User: A binder has to pay for stripping water from its site, and a surface that mixes hydrocarbon, charges and exposed backbone needs a different partner for each. How does a nanobody meet that problem on the DUF1659 domain-containing protein from Desulfitobacteriaceae?

The target sequence is: MSIIAEALNSALIAIYQSGSTPAGSPVTRQKSLSYVRADASEEALYDVAQALFSLSQHPLQDVQLKRNFRLIEE

The starting nanobody is: QVQLVESGGGLVQPGGSLRLSCAASGFTLSDYWMTWVRQAPGKGPEWIAVINEDANPYRTDSTKGRFTISRDNAKNTLYLQMTSLKPEDTALYYCAKDDDDDETDAYRGPGTQVTVSS

In silico complex, binder last:
Amino acid sequence: MSIIAEALNSALIAIYQSGSTPAGSPVTRQKSLSYVRADASEEALYDVAQALFSLSQHPLQDVQLKRNFRLIEE
Amino acid sequence: QVQLVESGGGLVQPGGSLRLSCAASGFTLSDYWMTWVRQAPGKGPEWIAVINEDANPYRTDSTKGRFTISRDNAKNTLYLQMTSLKPEDTALYYCAKDDDDDETDAYRGPGTQVTVSS
Repeated sequence: MSIIAEALNSALIAIYQSGSTPAGSPVTRQKSLSYVRADASEEALYDVAQALFSLSQHPLQDVQLKRNFRLIEE
Repeated sequence: QVQLVESGGGLVQPGGSLRLSCAASGFTLSDYWMTWVRQAPGKGPEWIAVINEDANPYRTDSTKGRFTISRDNAKNTLYLQMTSLKPEDTALYYCAKDDDDDETDAYRGPGTQVTVSS
């Protein structure tokens, strides 16, 4: 009997610069897109984040993919 | 408090069109990324279109350009215009407000059923 990981929905996370401190350090925030299929390619997801920020005044700094799993006993 | 209520679903013949609505209350719709997500019987949920704060849309390839997301800020309402509907588009359709906190539990509505069958 073994434990396996069942993939749940993934999330695409975009980290962007929303401003700067008075000392000039960047201030960051994030936006997320939930319900991303677990089998979506990383390249395609990166392109989505870039497209969503293509007209933004806020520079995109980082793109993350967060995967979730359920551990179940077979 | 945050609420999303979808409407406009129904039974439609292949090739038909529907416009889904998502009425939002408790928040300003244009401050968030807003999405349409669908869940077909026996499948997991799949986002199909997103619109950002500046009304710039993006849609997945799975709809082949047949679906268009839009919004009306004065009515605080999100829309999905669907055309050339096919039986594989049969699903529960709902809108979601993505939370800045993180990705685990976006707020979503209860959904509106779209059934494409002759």

Model: We can compare each swap with the baseline, the best design so far. All structures and binding effects here are computed predictions, not laboratory measurements. Numbering is sequential along each chain and follows no antibody scheme.

User: Is complex formation favoured or disfavoured by swapping the binder's Asp98 to Thr, in CDR3, the third binding loop?

Model: The starting nanobody has no reliable placement on the target, so Asp98 has no assignable partners. Neither; predicted formation is about the same. Trading its negative charge for a small hydroxyl side chain leaves the placement unresolved, and the baseline stays.

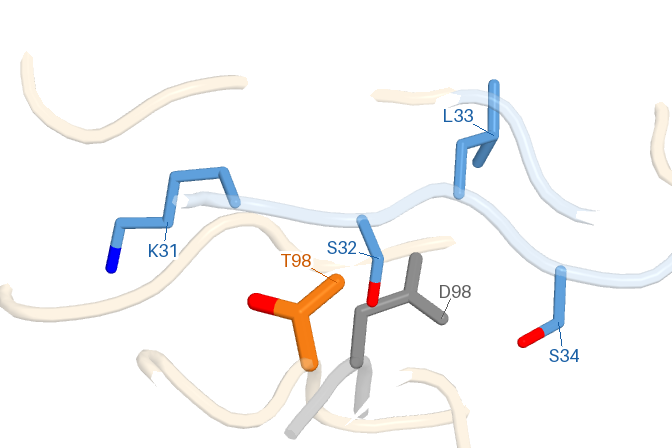
Binder Asp98 to Thr, with the old side chain in grey, the new one in orange, and target Lys31, Ser32, Leu33 and Ser34 in blue. Dashes in these pictures mark polar contacts in a single prediction; the text goes by what most predictions agree on, which may be fewer bonds.

User: Does Asn56 to Asp, in CDR2, render the binder less effective?

Model: Asn56 likewise has no dependable contacts. No; the design is predicted to be about equally effective. Aspartate adds a charge to a similar shape, and the nanobody still finds no definite position.

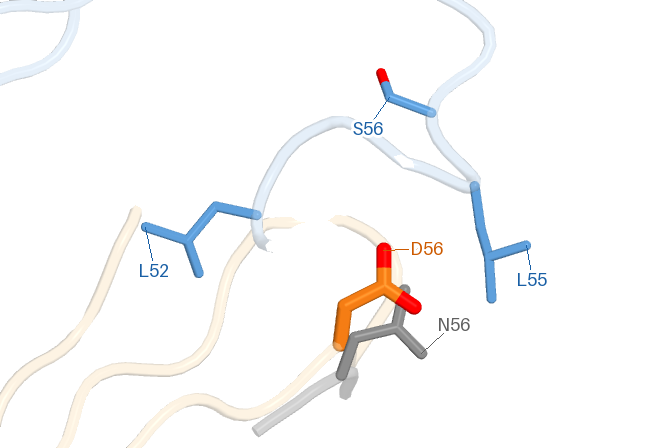
Binder Asn56 to Asp, with target Leu52, Leu55 and Ser56.

User: Could you estimate whether Glu103 to Asp, in CDR3, strengthens, weakens or preserves binding?

Model: What Glu103 touches is uncertain. The swap preserves binding, by this estimate. It shortens the side chain by one carbon and keeps the charge, without settling the complex.

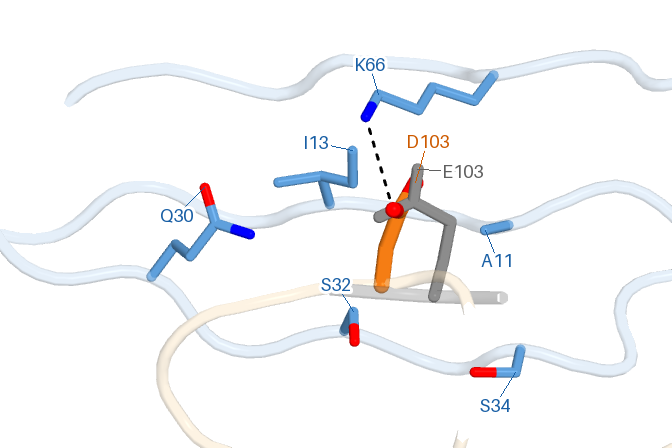
Binder Glu103 to Asp, with target residues including Gln30, Ser32 and Ser34.

User: Is complex formation favoured or disfavoured by Asn56 to Tyr?

Model: The binder's Asn56 still has no clear partner. Neither; modelled formation is essentially unaffected. The tyrosine does rest against Ala51 in the target's helix, but that contact brings no evident advantage, so the swap is not kept.

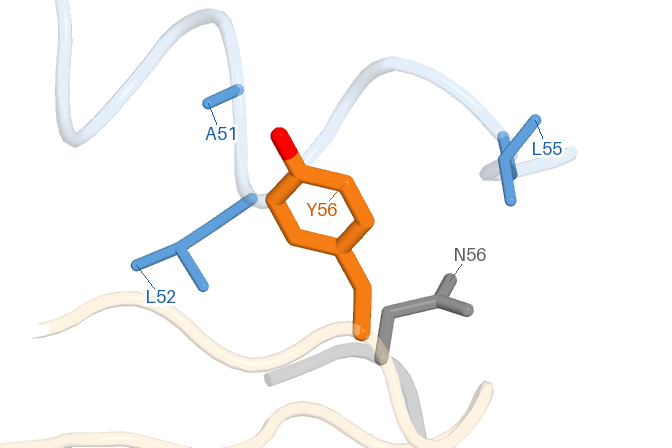
Binder Asn56 to Tyr, with target Ala51, Leu52 and Leu55.

User: Does Leu29 to Val, in CDR1, make the binder less effective?

Model: No contact can be assigned to Leu29. No; expected binding is much the same. With this smaller hydrophobic side chain, the nanobody's position remains in doubt.

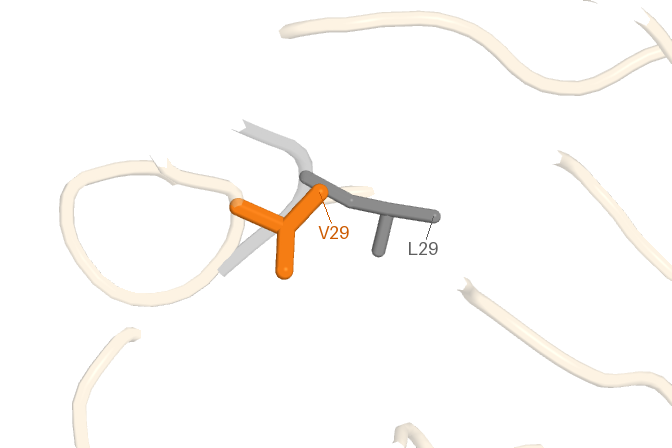
Binder Leu29 to Val, with no target residue close enough to be drawn.

User: What is your best estimate for Asn52 to Ile, in CDR2: stronger, weaker or preserved binding?

Model: Asn52's partners are unresolved in this baseline. Preserved, by this estimate. Replacing the amide with a branched hydrocarbon gives another uncertain complex, so the tie says little about what this position needs in a formed interface.

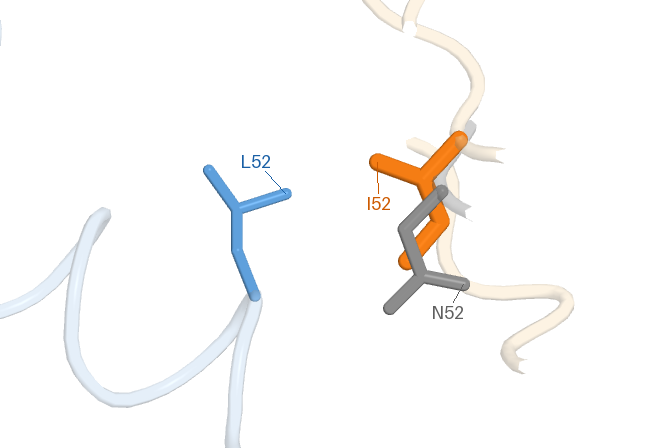
Binder Asn52 to Ile, with target Leu52.

User: Does Ala106 to Ser, in CDR3, favour or disfavour the complex?

Model: Ala106 has no established contact. Neither, according to the prediction. Serine adds a hydroxyl that could form hydrogen bonds, but no trustworthy arrangement emerges.

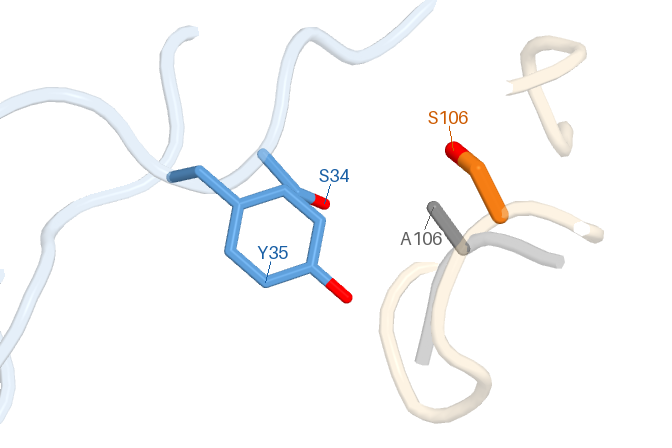
Binder Ala106 to Ser, with target Ser34 and Tyr35.

User: Is the binder less effective with Asp99 to Leu, also in CDR3?

Model: Asp99 cannot be placed against the target with confidence. No; it is computed to be about as effective. Putting a hydrocarbon into this very acidic loop leaves the docking undecided, and the starting nanobody remains the baseline.

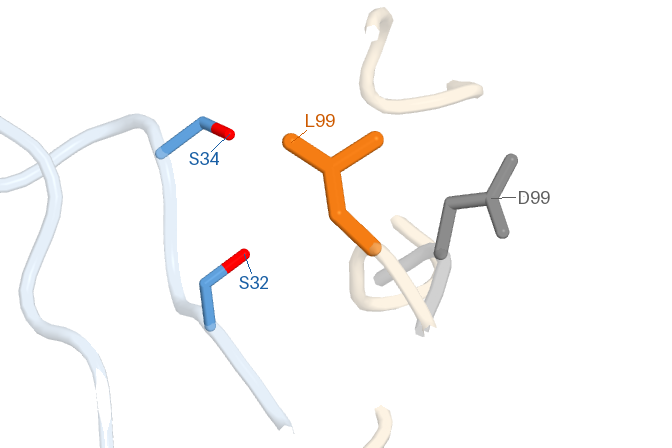
Binder Asp99 to Leu, with target Ser32 and Ser34.

User: Would you estimate that Tyr58 to Arg, in CDR2, strengthens, weakens or preserves binding?

Model: Tyr58 has no reliable contacts either. The swap strengthens binding, by this estimate, and this design becomes the baseline. The nanobody now takes a defined position, with Arg58 lying against Val48, Ala51 and Leu52 of the target's helix.

Those partners are all nonpolar, so a salt bridge is not the explanation. Arginine's flexible hydrocarbon stem may fit the patch better than a rigid ring does, while its charged tip can stay in water.

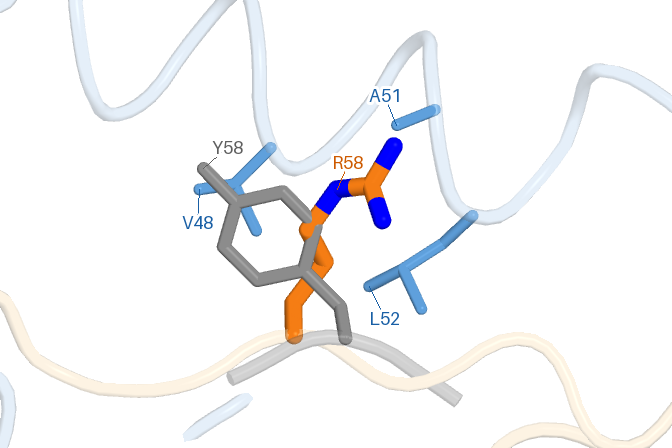
Binder Tyr58 to Arg, with target Val48, Ala51 and Leu52.

User: With Arg58 in place, is complex formation favoured or disfavoured by Asn56 to Ile?

Model: In this baseline, the binder's Asn56 hydrogen-bonds to the backbone of target Ala51. Formation is strongly favoured by the swap in the prediction, and Ile56 is carried forward.

Isoleucine gives up that bond and packs against target Leu55, in the loop just past the helix. Covering a leucine with another hydrocarbon probably repays more than the hydrogen bond does, since an amide can make similar bonds with water. The aspartate and tyrosine designs at this position lack Arg58, so they are not direct comparisons.

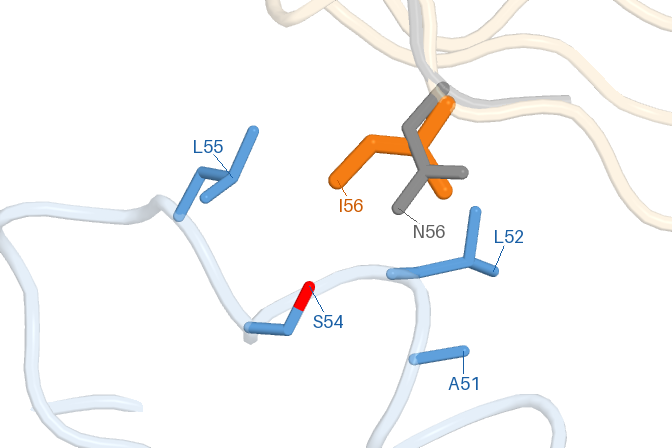
Binder Asn56 to Ile, with target Ala51, Leu52, Ser54 and Leu55.

User: Does Asp100 to Leu, in CDR3, render the binder less effective?

Model: Asp100 forms salt bridges with Arg29 and Lys31 on a target strand, and also presses against that lysine. No; the design is predicted to be equally effective, and Asp100 stays. Leucine touches target Ser32 instead. Salt bridges near water often give little net benefit, because both charges must shed some solvent, which may explain why modest packing can replace them.

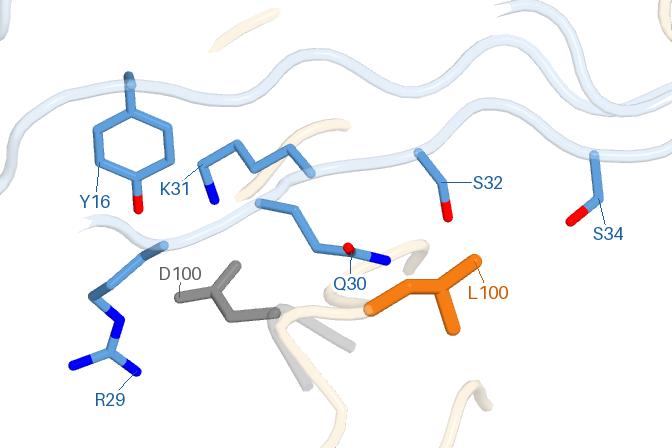
Binder Asp100 to Leu, with target residues including Arg29, Lys31 and Ser32.

User: By your best estimate, does Asp54 to Tyr, in CDR2, strengthen, weaken or preserve binding?

Model: Asp54 sits against target Leu55. The swap preserves binding, by this estimate, and is not kept. Tyrosine retains that contact and reaches target Ser56 too. Perhaps the ring stays too exposed for its extra surface to matter.

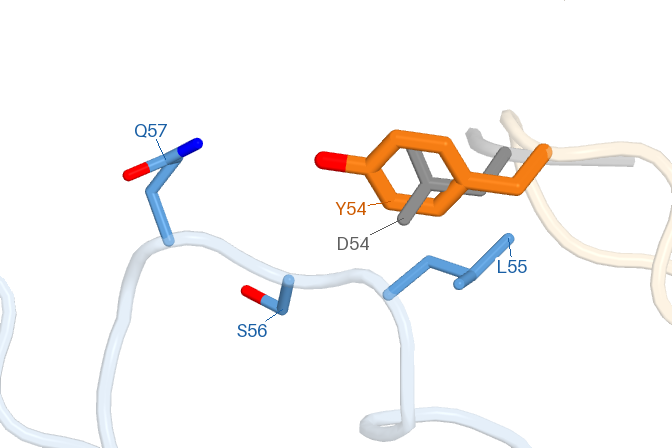
Binder Asp54 to Tyr, with target Leu55, Ser56 and Gln57.

User: Is the complex favoured or disfavoured by Asp105 to Ser, in CDR3?

Model: Asp105 hydrogen-bonds to target Tyr35 and packs against it. Neither; computed formation is about the same, and the baseline holds. Serine makes no lasting contact with the target, which suggests that the aspartate's interactions contribute little overall.

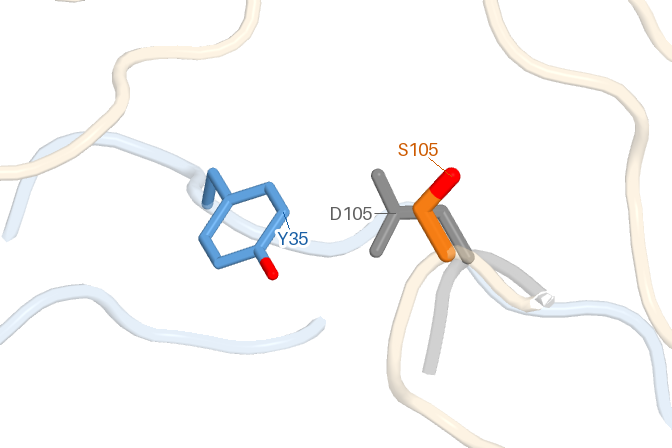
Binder Asp105 to Ser, with target Tyr35.

User: Does Asp98 to Met make the binder less effective?

Model: Asp98, in CDR3, now forms a salt bridge with target Lys31. No, the swap makes it more effective in the prediction, and Met98 joins Arg58 and Ile56 in the baseline.

Methionine settles against Leu33 on the target's strand. Nearby, binder Asp100 gains packing against target Tyr16, and binder Thr104 gains a hydrogen bond to the backbone of target Ser32. A flexible nonpolar chain probably suits the leucine better than a carboxylate does, and may help seat the rest of the loop. Threonine's tie here could reflect its shorter reach or the poorly placed starting design.

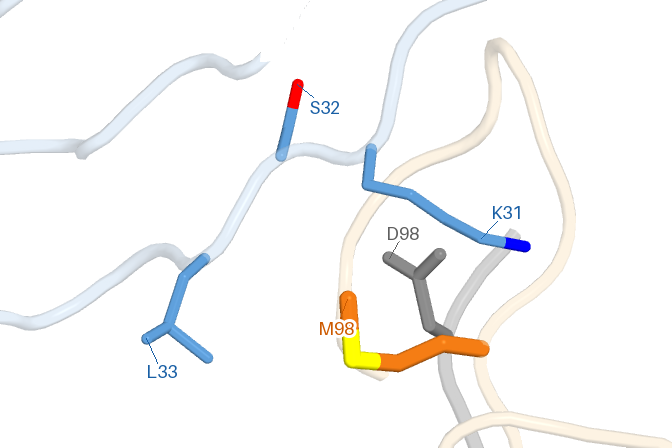
Binder Asp98 to Met, with target Lys31, Ser32 and Leu33.

User: Could you estimate whether Asn52 to Val, in CDR2, strengthens, weakens or preserves binding?

Model: The binder's Asn52 touches the target's Leu52 and hydrogen-bonds to its backbone. The swap weakens binding greatly, by this estimate, so Asn52 stays.

With valine, the nanobody no longer has a credible placement. Its side chain cannot make the hydrogen bond, and branching close to the backbone may crowd the site. Isoleucine has the same limitations, but its earlier tie comes from a baseline with no defined interface to lose.

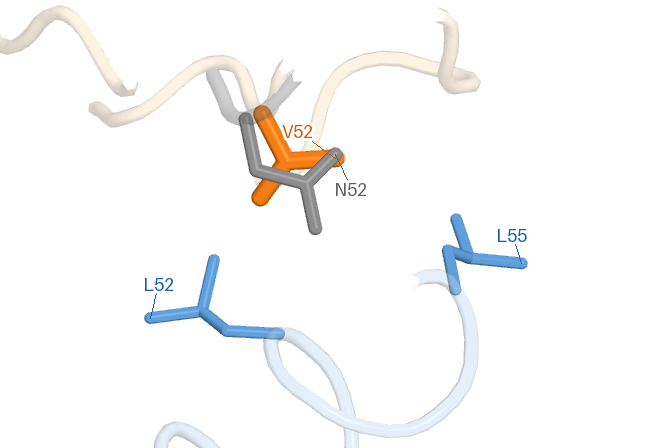
Binder Asn52 to Val, with target Leu52 and Leu55.

User: Now that the binder carries Met98, does Asp54 to Tyr favour or disfavour complex formation?

Model: Asp54 still leans on target Leu55. Neither; predicted formation is again about the same, and aspartate remains. Tyrosine contacts target Leu55 and Ser56 as before. A tie in both backgrounds suggests that this position tolerates quite different side chains.

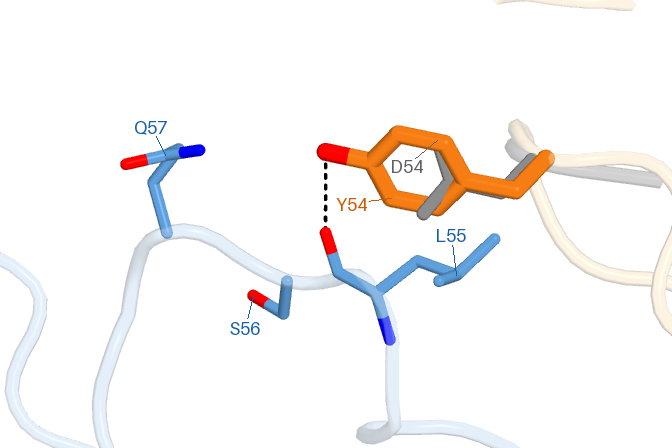
Binder Asp54 to Tyr, with target Leu55, Ser56 and Gln57.

User: Does Ile56 to His render the binder less effective?

Model: Ile56, in CDR2, packs against target Leu55. Yes, the design is predicted to be far less effective, so isoleucine stays. Histidine only grazes target Leu52, and binder Asp54 also loses its contact with Leu55. A flat, polar ring is probably a poor substitute for hydrocarbon beside that leucine, and the mismatch seems to loosen the neighbouring part of CDR2.

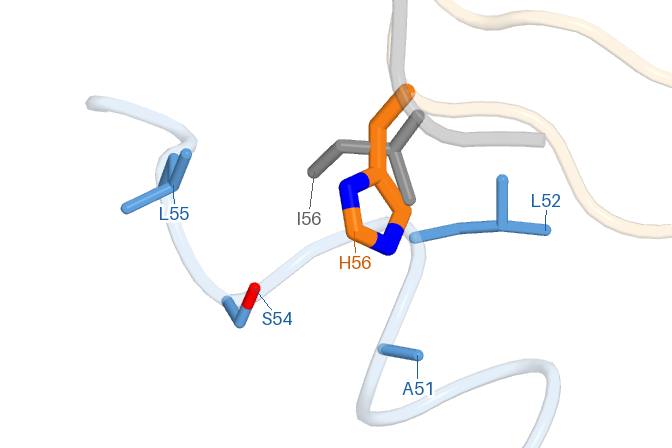
Binder Ile56 to His, with target Ala51, Leu52, Ser54 and Leu55.

User: What is your estimate for Val50 to Leu, in CDR2: does it strengthen, weaken or preserve binding?

Model: Val50 touches target Leu52. The swap preserves binding, by this estimate, and is not adopted. Leucine reaches both Leu33 and Leu52 of the target, and binder Ile56 picks up target Ala51. However, binder Arg58 loses Ala51, and binder Asp100 stops packing against target Lys31. The extra bulk appears to redistribute contacts without improving the fit.

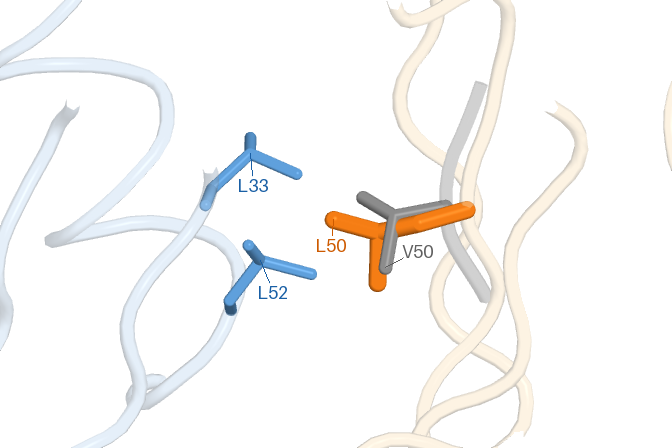
Binder Val50 to Leu, with target Leu33 and Leu52.

User: Which design ranks best overall?

Model: The one combining Tyr58 to Arg, Asn56 to Ile and Asp98 to Met. Its predicted binding is far better than the starting nanobody's, although confidence in the modelled interface is only moderate.

Its sequence is: QVQLVESGGGLVQPGGSLRLSCAASGFTLSDYWMTWVRQAPGKGPEWIAVINEDAIPRRTDSTKGRFTISRDNAKNTLYLQMTSLKPEDTALYYCAKMDDDDETDAYRGPGTQVTVSS

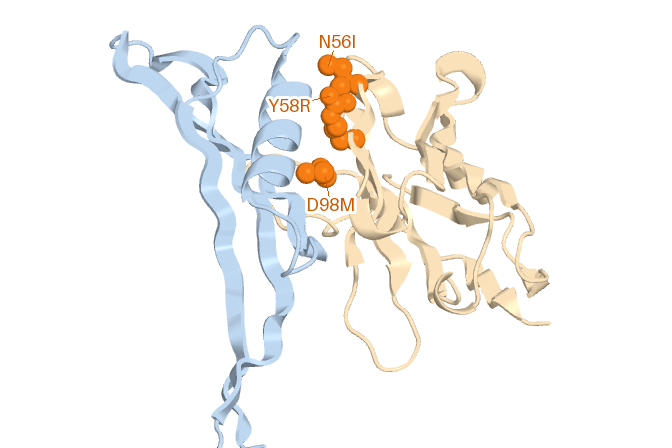
The whole final complex, with the target in pale blue, the binder in pale orange, and binder Ile56, Arg58 and Met98 as orange spheres.

User: What does this target want from a binder?

Model: The predictions favour covering its nonpolar side chains while keeping a particular polar contact. In CDR2, that means the long stem of Arg58 across target Val48, Ala51 and Leu52, a branched hydrocarbon at position 56 against target Leu55, and the amide of Asn52 bonded to the helix backbone. In CDR3, they favour a flexible nonpolar residue at position 98 against target Leu33.

Other modelled contacts surround these, though no swap tests them. Binder Trp33 meets target Lys31, Leu52 and Phe53. In the framework, Val37, Pro45 and Trp47 gather around target Tyr35, and Glu46 pairs with target Arg37. Binder Asp101 and Thr104 hydrogen-bond along the target strand, with Asp101 also forming a salt bridge to target Arg29.

Binder positions 50, 54, 100 and 105 accept the swaps tried without predicted gain, so neither an added contact nor a lost salt bridge settles a design's rank. What the predictions most clearly advise against is histidine in place of Ile56, or valine in place of the hydrogen-bonding Asn52.